# Minibinder design against PTS fructose transporter subunit IIA

The target is a bacterial PTS fructose transporter subunit IIA.

Target sequence: MKIMDFLNKKAVIANLRSTDKEGVIKELVESLVKAAEIKNREEMMKAILAREALGSTGIGQGIGIPHAKSPNVKELVAAFGLSQKGVNFDSLDGEAVYIFFLLIAPEESAGPHLKALARISRMLKDKYFREQLKKSKDEREILRIIQEEDAKEALR

Starting binder sequence: SEEDEELVKRIVRHVLVYFYGDEKVLKNKKIKKILKKIVKVIAYSNDEDELEKLFEEFLKLVEELQ

All structures and binding outcomes described here are computed predictions, not measurements.

1. V15Q lowers predicted affinity relative to the starting design. In helix 1 of the binder, V15 rests against the target's I65, H67 and L117. Glutamine adds a hydrogen bond to target H113 but loses I65, and binder F19 comes away from target L117. The new bond probably does not repay the cost of putting an amide into a largely nonpolar patch.

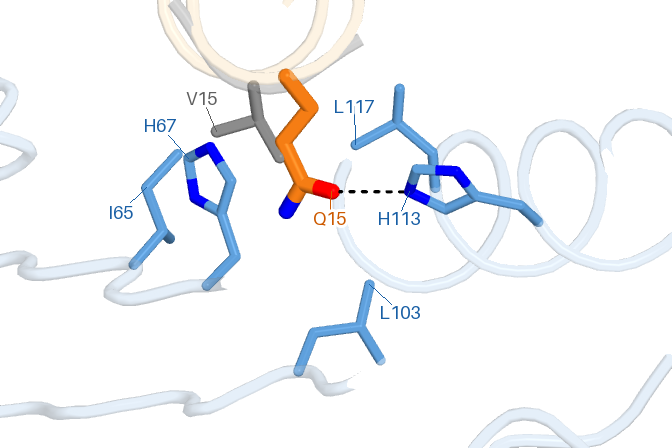
V15Q near target I65, H67, H113 and L117, with the old side chain in gray, the new one in orange and target residues in blue. Each close-up shows one of several predicted models, with close polar atoms joined by dashes; some don't hold up in repeat predictions, and the text doesn't count them.

2. Y20F gives a better predicted binder and becomes the best design so far. The helix 1 tyrosine contacts target A110 and L114 and hydrogen bonds to their backbone. Phenylalanine gives up those bonds but keeps both contacts and also meets target S109 and H113, while the backbone of binder F19 gains a hydrogen bond to target S109. Without its hydroxyl, the ring appears to settle more fully against this surface.

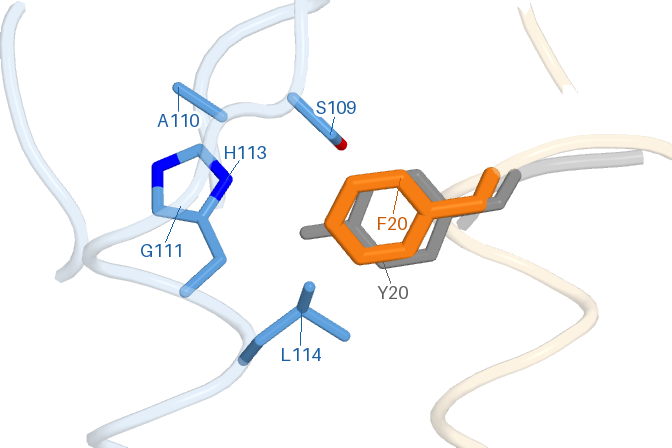
Y20F beside target S109, A110, H113 and L114.

3. D4E, made on the Y20F design, leaves predicted affinity about the same and is not kept. Either acidic side chain, near the start of helix 1, lies against target K125, and the extra methylene brings no new contact here.

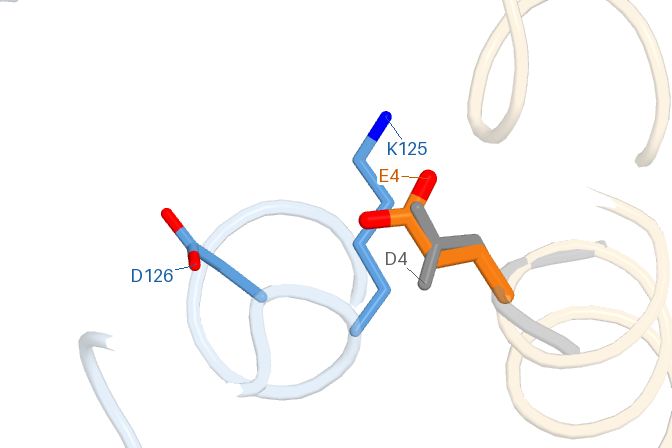
D4E with target K125 and D126.

4. Y18A+F20M+E52R+L59Q ranks far lower than the best design so far. In helix 1, A18 still reaches target R51 but no longer H67 or A68, and M20 keeps only target A110. In helix 4, R52 loses the salt bridge to target K115, and Q59 trades contact with target L114 for a slight brush with G111. Removing aromatic surface and reversing a charge are both plausible costs, though this variant cannot separate them.

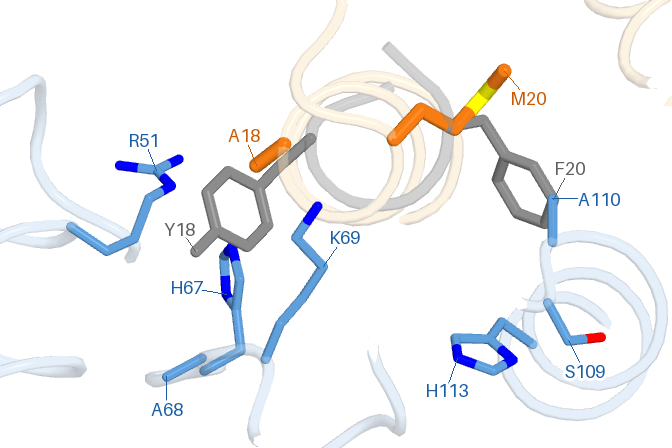
Y18A and F20M with target R51, H67, A68, S109, A110 and H113.

5. I11T+H14W+V15F+E48D is expected to be a much weaker binder. Binder I11 sits against target I59, I65 and S121, whereas threonine meets only L117. The bulkier F15 leaves target I65 and H67 for H113 and L114, and W14 lacks the backbone hydrogen bonds that histidine has with target R51 and H67. D48 preserves a salt bridge to target R122, so the disturbed fit of helix 1 is the likelier cause.

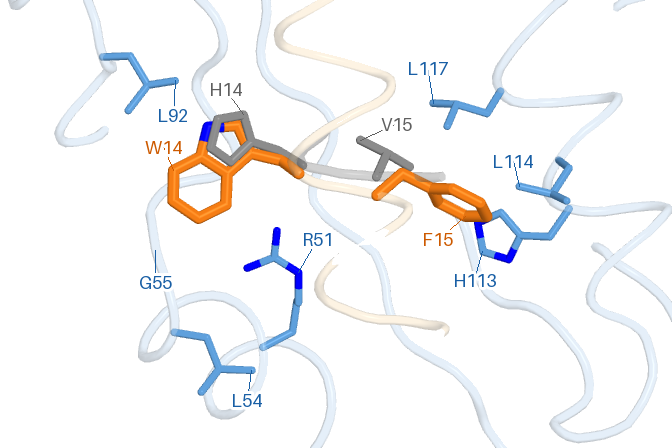
H14W and V15F among target R51, G55, L92, H113, L114 and L117.

6. With V8T+I11N+V15Y+F19V, predicted affinity is far lower. The variant cannot be placed reliably on the target, so its contacts are unknown. In the best design so far, these helix 1 residues form a nonpolar stripe that runs from target K125 and S121 past I65 to L103 and A105. Adding polar groups and changing side-chain sizes along that stripe probably spoils the fit.

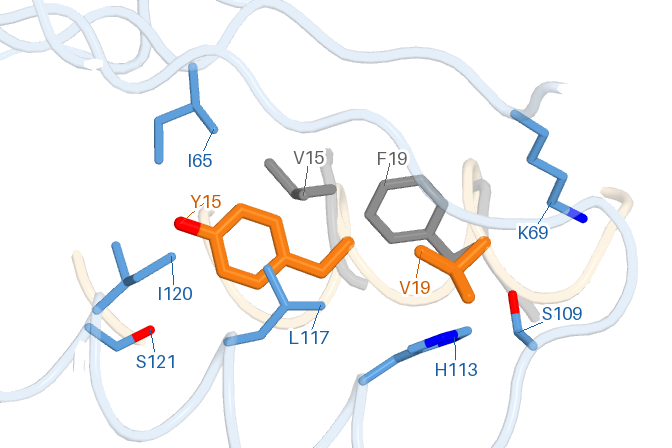
F19V and V15Y, laid onto the earlier design's pose, near target I65, K69, H113 and L117.

7. F20M is a poorer predicted binder. Where the phenylalanine ring spans target S109, A110, H113 and L114, methionine touches only A110, and the backbone hydrogen bond from binder F19 to target S109 disappears. Taken with the tyrosine result, this suggests that position 20 favors a flat, wholly nonpolar ring, and that hydrophobicity alone is not enough.

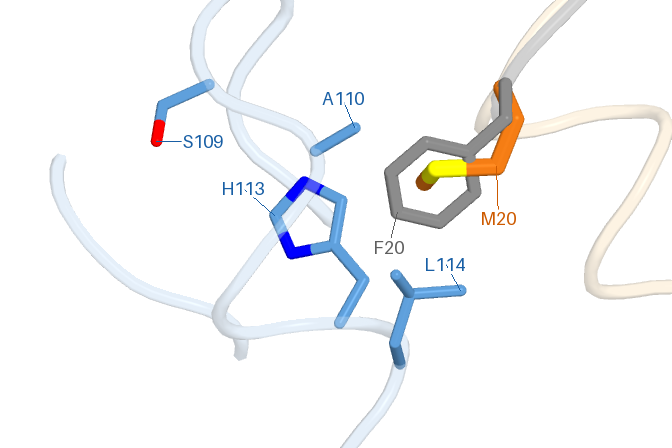
F20M beside target S109, A110, H113 and L114.

8. D4E+L7I+Y18F+E52F ranks lower than the best design so far. In helix 1, E4 stays against target K125, I7 retains target Q61, I63 and K125 but loses I59, and F18 keeps the tyrosine's neighbors while adding a backbone hydrogen bond to target K69. In helix 4, F52 gives up the salt bridge with target K115 and lies against G111. The lost charge pair may matter, as may the contacts that binder F19 and F20 lose with target L117 and L114, respectively.

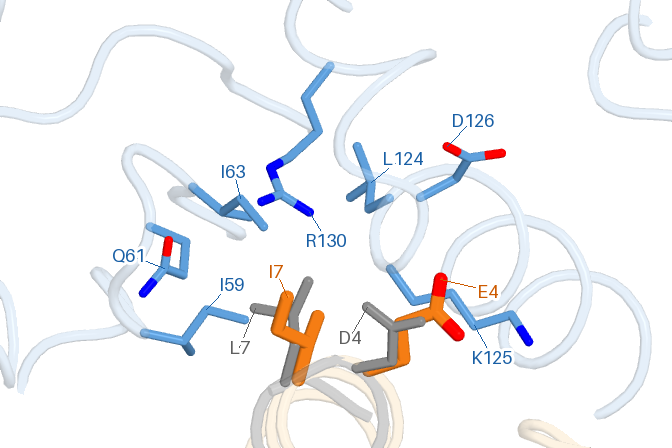
L7I and D4E near target I59, Q61, I63 and K125.

9. Predicted affinity is lower with F58L. Both side chains at this helix 4 position touch target L114, and the changes elsewhere are mixed. For example, binder I11 gains target L117 while binder F19 loses target L103. The contacts do not clearly explain the result.

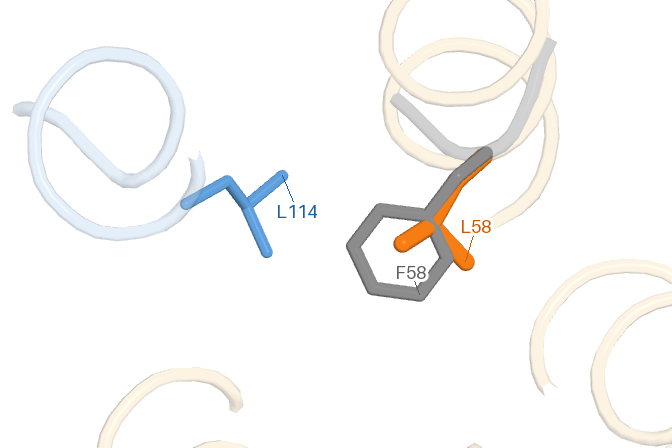
F58L next to target L114.

10. L7Y+F19Y+I42E+E48W is a much poorer predicted binder, with no dependable bound arrangement to inspect. Before mutation, binder F19 is surrounded by target H67, K69, L103, A105 and L117, where an added hydroxyl may be hard to fit. I42E puts a charge where helix 3 meets target A118 and S121, E48W removes the acid that pairs with target R122, and L7Y adds bulk beside target I59 and I63. Any of these could contribute.

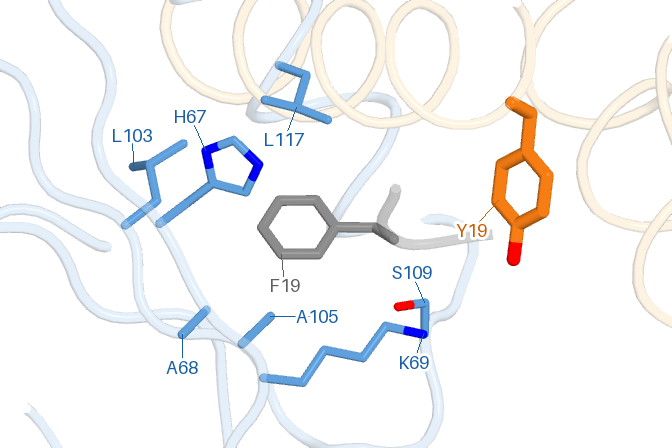
F19Y, overlaid on the earlier design's pose, among target H67, K69, L103, A105 and L117.

11. N46L is expected to be a weaker binder. This asparagine, in the loop between helices 3 and 4, only grazes target R122, and leucine makes fuller contact with it. However, binder R10 loses target L92 and binder F19 loses target L117. A nonpolar group may gain little beside this charged part of the target, although the contacts leave the cause uncertain.

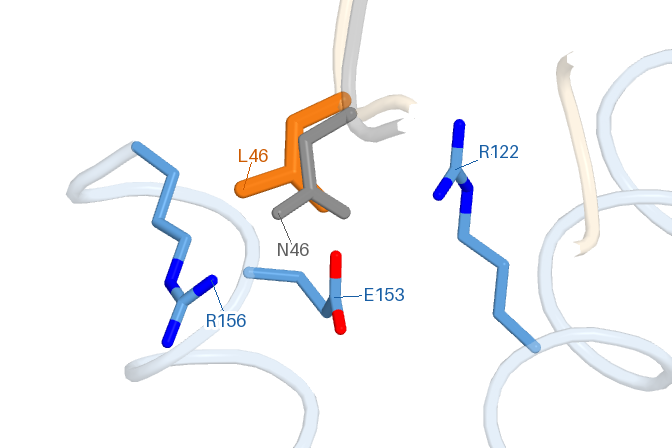
N46L with target R122, E153 and R156.

12. D4L+F19Y+F20Q+E48Q ranks far lower, and the prediction does not settle on a trustworthy complex. The mutations remove the binder's acids near target K125 and R122 and make both positions 19 and 20 more polar. Losing the F20 ring is a reasonable suspect, given the F20M result. F19Y also appears in variant 10, but its own effect is isolated in neither.

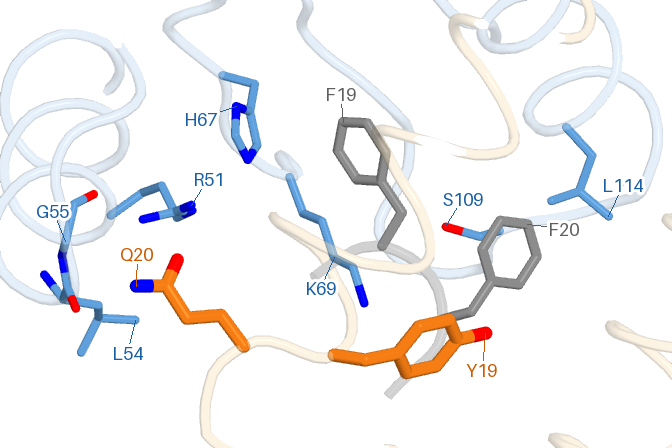
F19Y and F20Q, placed on the earlier design's pose, near target H67, K69, S109 and L114.

13. R10M+H14I+F19D+F55Y has a much lower predicted affinity, and the binder shifts on the target. Of the target residues around F19, aspartate keeps only K69. M10 loses the arginine's hydrogen bond to the backbone of target I59, I14 loses the backbone hydrogen bond with target H67, and Y55 in helix 4 leaves target K115 and A118. A small, charged side chain seems ill suited to the target's L103, A105 and L117, but it may be only part of the cause.

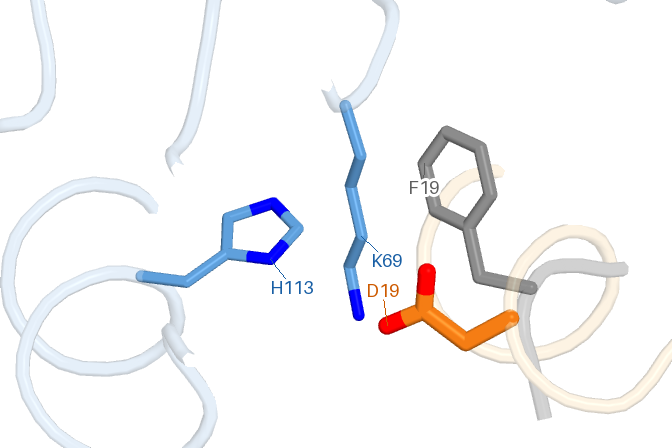
F19D near target K69 and H113, with the old binder laid onto the new pose.

14. H14T ranks about level with the best design so far, so histidine stays. Threonine maintains the backbone hydrogen bonds to target R51 and H67 and exchanges contact with L92 for T57, I59 and I65. Meanwhile binder F19 loses target L103 and L117. The gains and losses may cancel, and this helix 1 position does not appear to need histidine specifically.

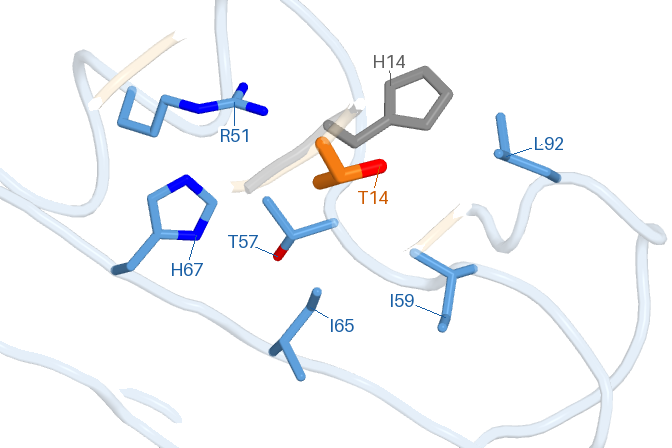
H14T among target R51, T57, I59, I65, H67 and L92.

15. D4E+L7I+E23L+A43V is expected to be a stronger binder and becomes the best design so far, retaining Y20F. In helix 2, E23 has no consistent partner, whereas leucine reaches target L54. In helix 3, V43 rests against target K125 in place of the alanine's backbone hydrogen bond. E4 now forms a salt bridge with that lysine, and I7 again keeps target Q61, I63 and K125 while losing I59. Elsewhere, binder E3 pairs with target R130 and binder N46 hydrogen bonds to target E153, though helix 1 sheds some contacts. D4E is neutral alone, and D4E+L7I also occurs in the lower-ranking variant 8. The nonpolar contacts at 23 and 43 are therefore a plausible explanation, but no single mutation can be credited.

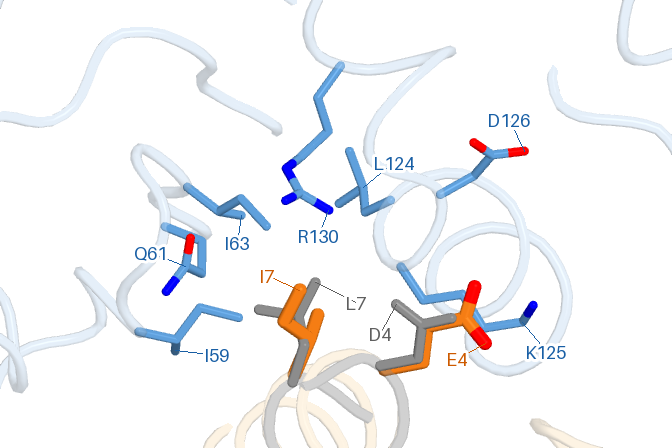
L7I and D4E near target Q61, I63, K125 and R130.

16. E4L+L23F+L51K+E52L, made on this new design, is a far poorer predicted binder whose position on the target is uncertain. E4L and E52L remove the acids that pair with target K125 and K115. L51K puts a positive charge where helix 4 meets target L114, next to K115, and L23F enlarges the residue facing target L54. A worse charge match is a likely contributor.

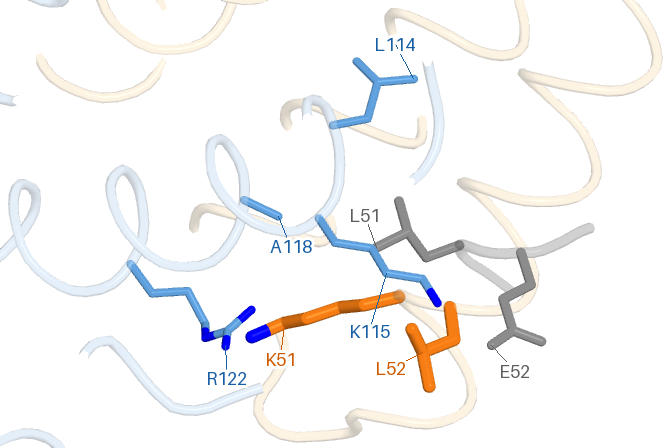
E52L and L51K with target L114, K115, A118 and R122.

The best design overall is variant 15, which carries D4E+L7I+Y20F+E23L+A43V relative to the start. It ranks higher than the starting design, and its interface is predicted with confidence.

Final binder sequence: SEEEEEIVKRIVRHVLVYFFGDLKVLKNKKIKKILKKIVKVIVYSNDEDELEKLFEEFLKLVEELQ

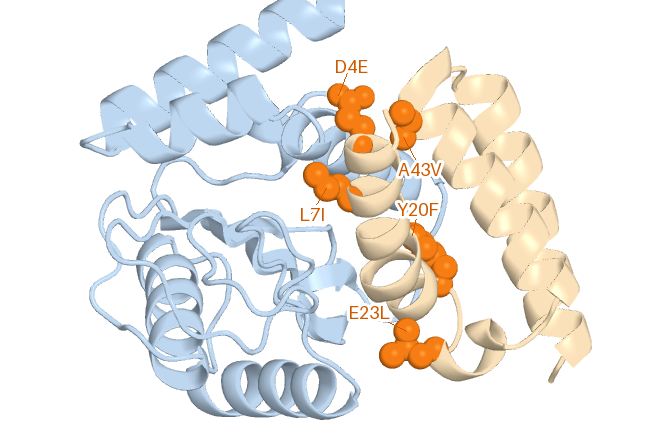
The final complex, with the target in pale blue, the binder in pale orange and side chains that differ from the start as orange spheres.

The predictions favor a binder whose first helix lays a well-fitted nonpolar face across the target. Aliphatic side chains at binder positions 7, 8, 11, 15 and 16 cover target I59, I63, I65, L117 and S121. Aromatic rings follow, with binder Y18 against target R51 and H67, binder F19 against target L103, A105 and L117, and binder F20 against target S109, A110, H113 and L114. Single mutations support valine over glutamine at 15, and phenylalanine over both tyrosine and methionine at 20. Binder R10 adds a hydrogen bond to the target backbone, and position 14 accepts histidine or threonine.

Around that helix, the favored design has leucine at 23 facing target L54, aliphatic residues at 42 and 43 by target A118 and K125, and nonpolar residues at 51 and 55 on target L114, with phenylalanine preferred to leucine at 58. Binder glutamates at 3, 4 and 52 meet target R130, K125 and K115, although the value of each salt bridge is not isolated.

The predictions argue against adding polarity to the nonpolar face, even for a new hydrogen bond, against giving up the rings at 20 and 58, and against leucine at loop position 46. With less certainty, because those mutations come in groups, they also discourage bulky residues at 15, small ones at 18 and 19, and removal of the acids that face the target's lysines.